Reshaping an antibody Fv against a bacterial aminotransferase

The surface our binder covers has a helical stretch broken by a short loop, with a strand running alongside. It offers an aspartate and two threonines in the loop, a greasy patch between helix and strand, and a pair of lysines. It belongs to a bacterial glucosamine--fructose-6-phosphate aminotransferase, and our sequence may be just one domain of that protein. The structures are all modeled, so take every effect on binding as a prediction and never as a measurement.

Here is the target: MLTLNKSLESWDTTEFKKVIKAELENLAKGTLPLQQATNQGGIVDDTNISALINHCSENETSMQIKVGIFFNEIVAGCNCDDDPASDNTYCELLVNIDKSSAETTFALI

And here is the starting Fv: VH: EVQLEESGPELVRPGTSVKISCKASGYSSTGLLIGWVKQRPGHGFEWIGDISVRPGETTNNEKFRGKAILTADTSSSTAYMQLSSLTSEDSAVYFCARVYPIDLVMDYWGQGTSVTVSS VL: DIVLTQAAFSNPVTLGASASISCRSSKSLVDSDGDTYFYWYLQKPGQSPQLLIYQGSELASGAPDRFSGSGSGTDFTLRISRVEAEDVGVYYCAQSFETPYTFGGGTKLEIK

This is the structural model for those sequences.
């Protein structure tokens, strides 16, 4: 069960944007569903992602945050002279945080 | 949508204190970030501070240290501002507003509370 | 502290004409992610301020679409197309880039 406890604790404070950006960028490798967002069928490199916090909304039970994620896609070429290529790729995710448990889910938009 | 209702006008004497309330209603009943702003003719708007209603945590303009104390009651979704040691310089209209956490904009404002300090 | 500078008065405008109001910040209001922490408010006579523009250029919910915002990190412009009588009031710029959060001195819009 994935939780964003620091983000939930800060969502009604002036630090929220900074906190959720940091918490998302420090998630364990493979936590975000980025493989479905590749443009070239390459390997997701999520060791240095960058998160943009675009919108936030809430209801009585949850918070929904629209985020943009920059990550790298590693494409192994068949070129005799070339190293594998690394392309910047961007996607948007909907982050849903349960207010009672901090349980967090991600959906590719 | 969030609606903010401030307490009524205050006519007070120098050297006393006053406590202004800001009651929120609407969707965000438990997770409110409320900002306080002073408006006085010739001085424009001055930001006093913000309070996160749920944990009671504040961010304060240093200019108002010792003058304004921000508190909150989570159960009633009410933020408070107490002004102490009142002088004529404290005569103003005081607004509360909901602060949106992503960009810290004040998107919904109370009607304002007029405080008049007269000797 | 970040200083926001506005002229106290706009040139008087005829109903139906366009108007522009400028605000200059003493410091860039754009963060490293490219987000702009700049806002326009209108205070009509006897009323609370109402949000018109957030993030420098985004129209606030409930604001008429004849309002638009533009600008760079230090110079911002509010444009009002087809000015109406209800647009009379004082326009304030504001920043939330760093504490203390500050407001411009306000620009009064006048109809001739």

Numbering runs sequentially along each chain and follows no antibody scheme. Binder residues carry the label VH or VL.

At the outset, VH P101 and I102 in CDR-H3 cover the greasy patch, the target's W11, F16, I53 and C56. VH L33, S52 and L104 meet the target's loop, D12 to T14. In CDR-L1, VL D31 and D35 form salt bridges with the target's K17, and VL D33 forms one with K21. Each round makes two swaps in the incumbent, our best design so far, and is judged against it.

Round 1. If VH R54->Y/L104->I is applied to the binder, predicted binding goes down. VH R54, in CDR-H2, only brushes the target's L8, E9 and D12, while VH L104 rests against T14. The variant has no dependable pose, so we cannot read its new contacts. Tyrosine removes a positive charge beside two acids, and isoleucine moves a branch closer to the backbone. Either could be the cost.

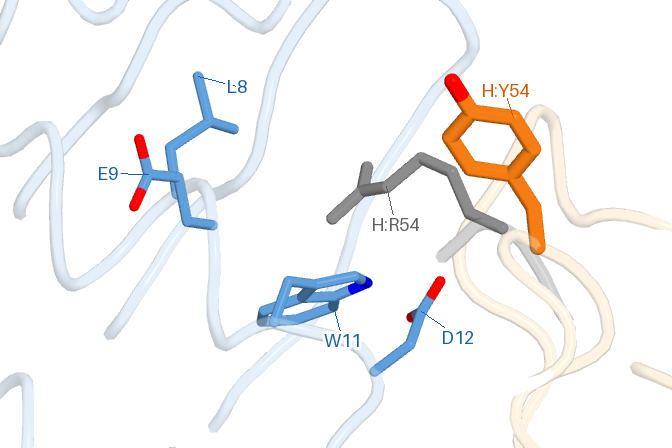
VH R54->Y near the target's L8, E9, W11 and D12, with the old side chain gray, the new one orange and target residues blue. Dashes in these pictures mark polar contacts in a single prediction; a bond that most other predictions lack is treated as absent in the text.

Round 2. With VH S52->Y/VL D35->E, the binder may well bind less avidly, the model suggests. VH S52 hydrogen-bonds to the target's D12, backbone included, and lies against T13. A tyrosine ring may be too large for that spot. At VL 35, glutamate keeps the charge that pairs with the target's K17 but lengthens its reach. The complex is too uncertain to show which swap matters.

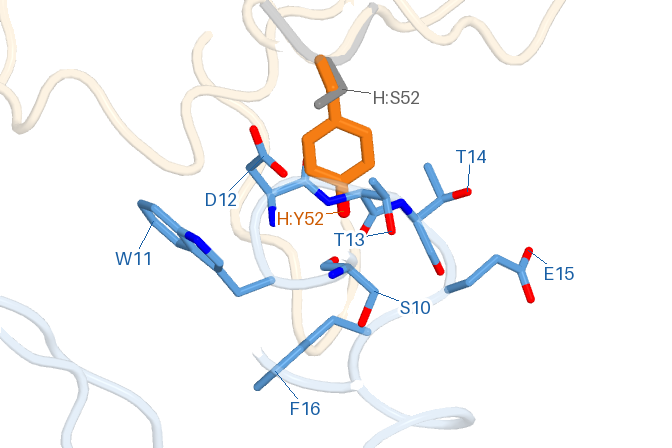
VH S52->Y, laid onto the incumbent's pose, beside the target's S10 through F16.

Round 3. According to the structural model, VH G31->K/L33->T decreases binding. Both sit in CDR-H1, where VH G31 grazes the target's W11 and D12 and VH L33 lies across D12, T13 and T14. No reliable pose emerges. Plausibly threonine covers less of that loop, or lysine needs room that glycine never did.

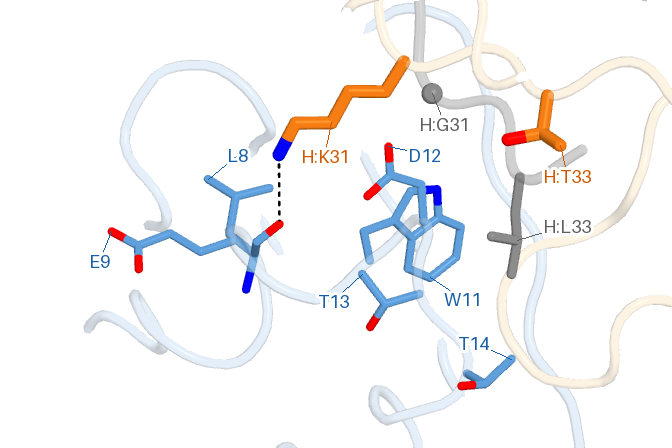
VH G31->K/L33->T with the target's L8, E9 and W11 through T14.

Round 4. Under VH T59->L/VL Y37->H, predicted binding is worse. VH T59 hardly reaches the target's T14, but VL Y37 hydrogen-bonds to K17. Histidine is shorter and may fall short of that lysine. This is only an inference, since the variant cannot be placed with confidence and the leucine arrives with it.

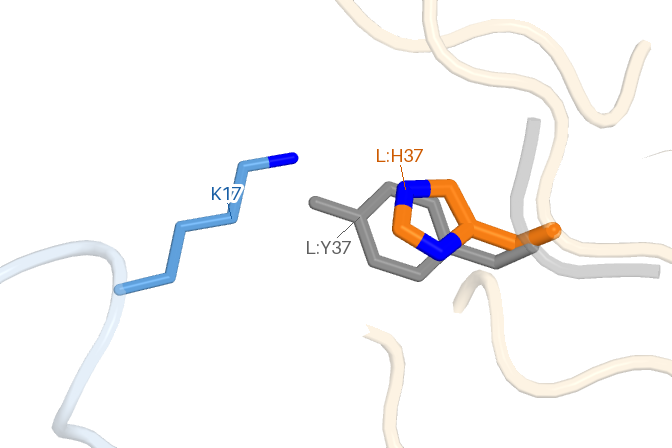
VL Y37->H next to the target's K17.

Round 5. The forecast for VH L32->K/VL Y37->N is a setback. VH L32 makes only glancing contact with the target's D12, and lysine trades its greasy side chain for a charge. Asparagine at VL 37 is, like histidine, too short to copy tyrosine's reach toward the target's K17. The pose is again unresolved, and two losses involving this tyrosine hint that it matters.

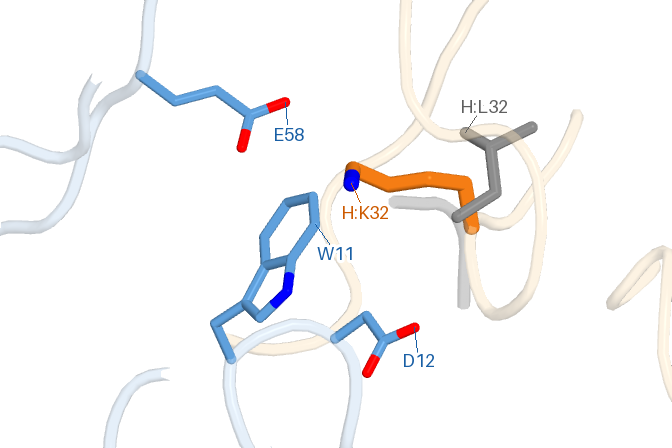
VH L32->K with the target's W11, D12 and E58.

Round 6. The modeled grip of the VH L32->F/R54->Y variant loosens. Both original residues touch the target's D12 only lightly, and we get no trustworthy view of the two rings that replace them. This round shares VH R54->Y with round 1, which casts suspicion on losing the arginine, though that swap is not tested alone.

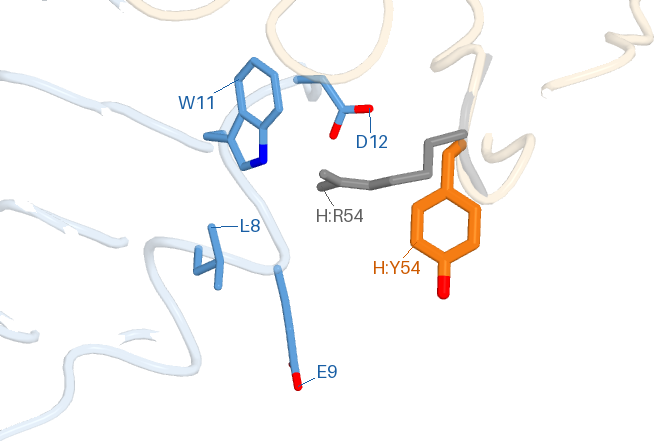
VH R54->Y, laid onto the incumbent's pose, near the target's L8, E9, W11 and D12.

Round 7. If we apply VH Y27->V/Y100->L, expected binding goes down. VH Y27 skims the target's E60. VH Y100 leans on the target's C56 and hydrogen-bonds to its backbone. Both replacements give up a ring and a hydroxyl, and without a settled pose we cannot say which tyrosine is missed.

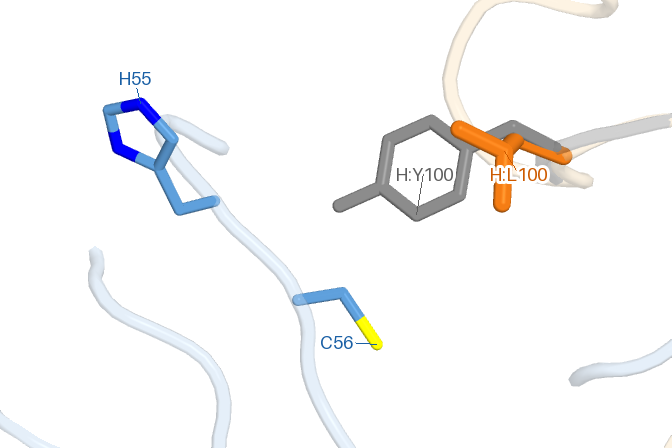
VH Y100->L, laid onto the incumbent's pose, beside the target's H55 and C56.

Round 8. With VH P101->L/L104->H, the binder is predicted to hold the target less avidly. VH P101 nestles against the target's W11 and F16, and proline also restrains the backbone, so leucine might let CDR-H3 shift. Histidine puts a polar ring where VH L104 meets the target's T14. The model offers no firm placement to test either idea.

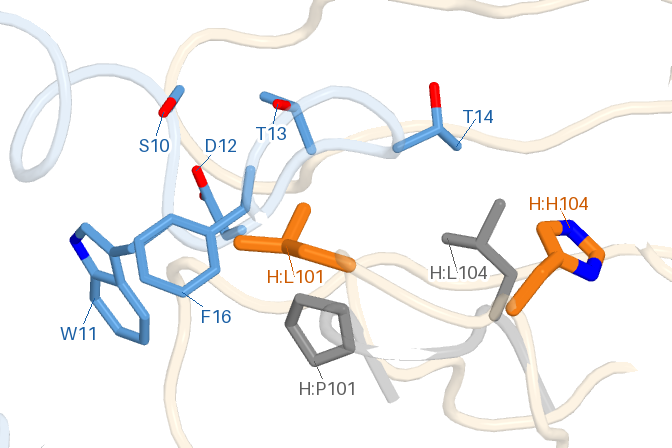
VH P101->L/L104->H, laid onto the incumbent's pose, with the target's S10 through T14 and F16.

Round 9. In the structural model, VH S29->H/I102->V decreases binding. VH S29 has no lasting contact with the target, whereas VH I102 sits among F16, I53 and C56. Valine is one carbon smaller and could leave that patch underfilled. The new arrangement is uncertain, however, and the histidine could also disturb CDR-H1.

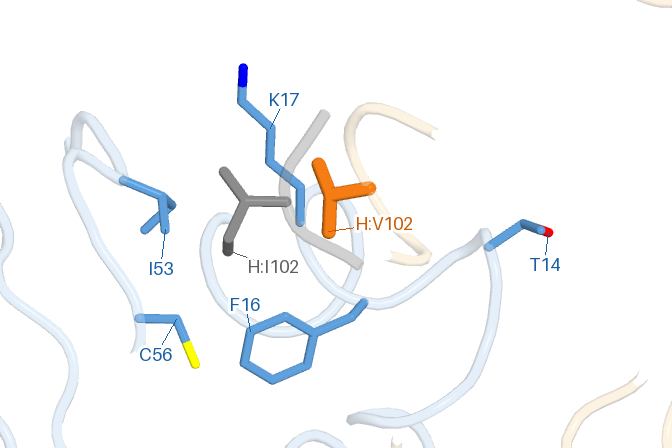
VH I102->V, laid onto the incumbent's pose, among the target's T14, F16, K17, I53 and C56.

Round 10. Under VH S28->Q/L33->Y, computed binding is worse. VH S28 hydrogen-bonds to the target's E58, and glutamine is considerably longer. Tyrosine adds bulk where VH L33 covers the target's D12 to T14. No convincing pose results. A smaller and a larger residue at VH 33 have now both appeared in losing pairs, so leucine may be about the size that fits.

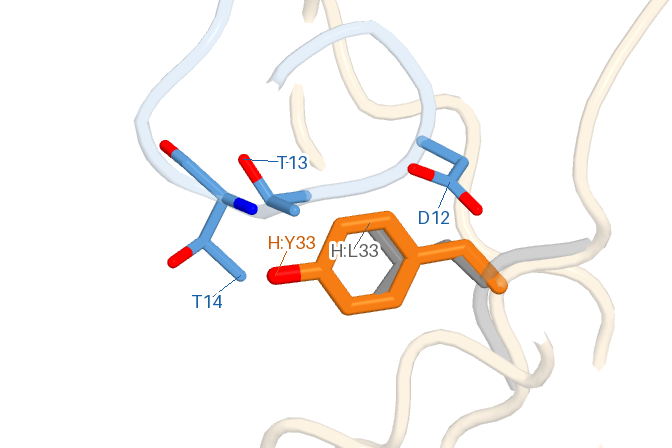
VH L33->Y, laid onto the incumbent's pose, against the target's D12, T13 and T14.

Round 11. The forecast for VH S28->G/I102->L is an improvement. Glycine gives up the hydrogen bond to the target's E58 and now just brushes it. VH L102 keeps the target's F16, I53 and C56 and adds K17 and H55, while the unchanged VH R54 settles against D12. Leucine branches farther out than isoleucine or valine, which may let it fill the patch better, though the glycine could contribute too. This variant becomes the incumbent.

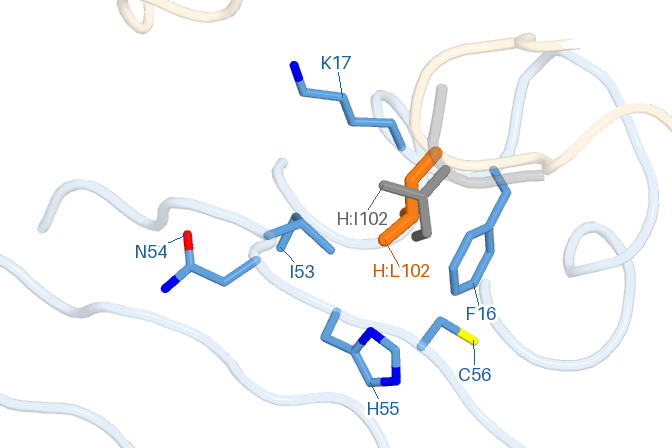
VH I102->L among the target's F16, K17 and I53 through C56.

Round 12. The predicted grip of the VH P55->L/Y100->D variant tightens. In CDR-H2, VH P55 grazes the target's D12 and T13, and the leucine grazes E9 and T13. Aspartate at VH 100 drops the hydrogen bond to the target's C56 backbone and finds no stable partner, and VH S52 loses its contact with T13. These contacts do not explain the gain. They do show that VH Y100 is dispensable here, so round 7 cannot simply be blamed on its loss. Both swaps carry forward.

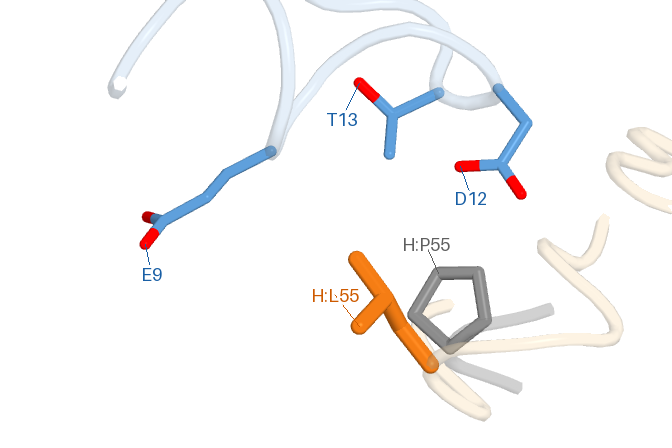
VH P55->L near the target's E9, D12 and T13.

Round 13. If VH D103->T/VL E58->K is applied, predicted binding goes up. Neither position, one in CDR-H3 and one in CDR-L2, holds a consistent contact before or after, and VH P101 loses touch with the target's F16. The pair makes the binder less negative, which might suit a target rich in acids, but the contacts give no explanation. We keep both swaps.

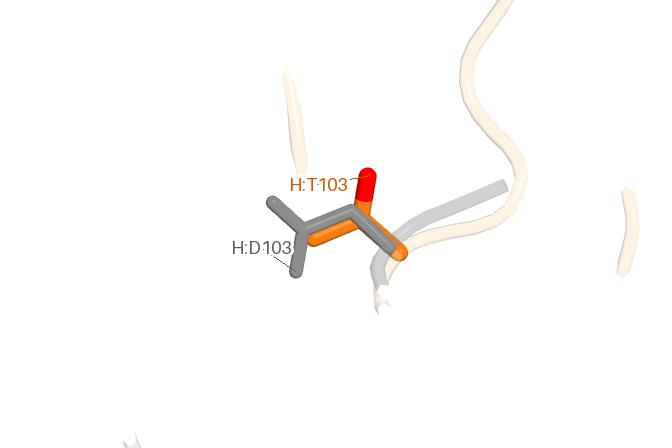
VH D103->T, with no target residue close enough to draw.

Round 14. With VH L32->F/VL Y101->N, the binder may well bind more avidly, according to the model. Phenylalanine only skims the target's D12, as leucine did, and VL 101 in CDR-L3 has no regular partner in either form. Any benefit is presumably indirect, perhaps through loop shape. VH L32->F also appeared in round 6, so its success here adds to the suspicion of VH R54->Y, although the background has changed. This is the new incumbent.

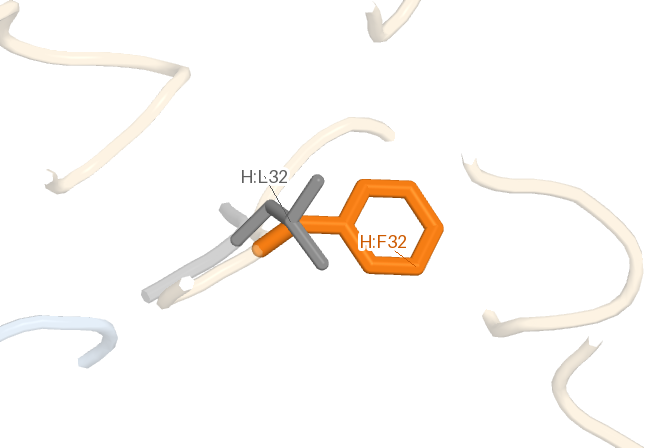
VH L32->F, with no target residue near enough to show.

Round 15. According to the structural model, VH G28->E/T59->G decreases binding sharply. VH G28 lies at the fringe of the target's E58 and E60, so glutamate would bring a negative charge toward two others. VH T59 has only a faint contact with the target's T14, but glycine there could slacken CDR-H2. With no credible pose, both remain guesses, and the incumbent stays.

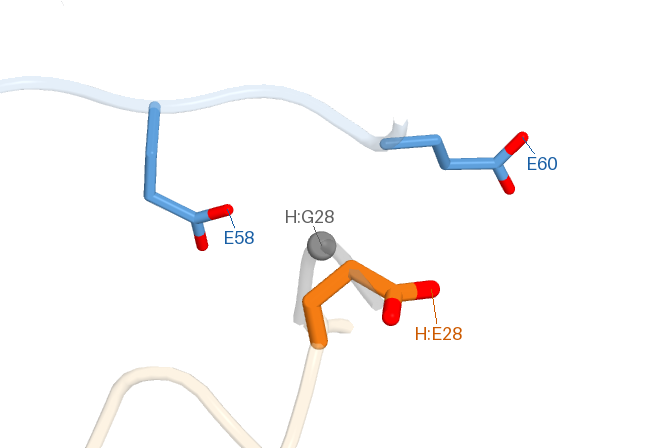
VH G28->E, laid onto the incumbent's pose, near the target's E58 and E60.

The best design overall is the one from round 14. It carries VH S28->G/L32->F/P55->L/Y100->D/I102->L/D103->T and VL E58->K/Y101->N. Its predicted binding is far better than that of the start, and its interface is modeled with confidence.

Here is its sequence: VH: EVQLEESGPELVRPGTSVKISCKASGYGSTGFLIGWVKQRPGHGFEWIGDISVRLGETTNNEKFRGKAILTADTSSSTAYMQLSSLTSEDSAVYFCARVDPLTLVMDYWGQGTSVTVSS VL: DIVLTQAAFSNPVTLGASASISCRSSKSLVDSDGDTYFYWYLQKPGQSPQLLIYQGSKLASGAPDRFSGSGSGTDFTLRISRVEAEDVGVYYCAQSFETPNTFGGGTKLEIK

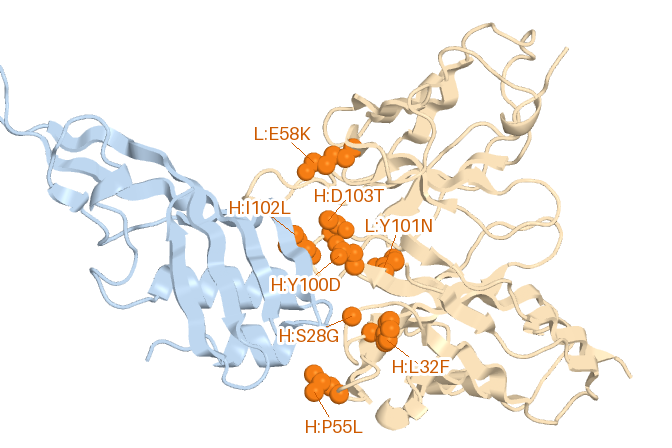
The final complex, with the target pale blue, the binder pale orange and side chains that differ from the start as orange spheres.

So what does this target want? At its lysines, the predictions favor acids and a long hydrogen-bonding side chain. VL D31, D33 and D35 all form salt bridges with the target's K17, VL D33 also pairs with K21, and VL Y37 hydrogen-bonds to K17. At the greasy patch, they favor VH P101 against the target's W11 and D12, and a leucine at VH 102 against K17, I53 and H55.

Along the target's loop, they favor medium-sized hydrophobic residues, with VH L33 on T13 and T14 and VH L104 on T14, which VH D50 also touches. The target's acids call for donors. In the final model, VH R54 forms a salt bridge with the target's D12 and a hydrogen bond to the backbone of E9, and VH Y27 hydrogen-bonds to E58.

The predictions lean against large rings at VH 33 or 52, shorter residues at VH 102 or VL 37, tyrosine in place of VH R54, and a long or acidic side chain at VH 28. Every swap comes with a partner, so treat these as tendencies of the model, with no single swap shown to be responsible.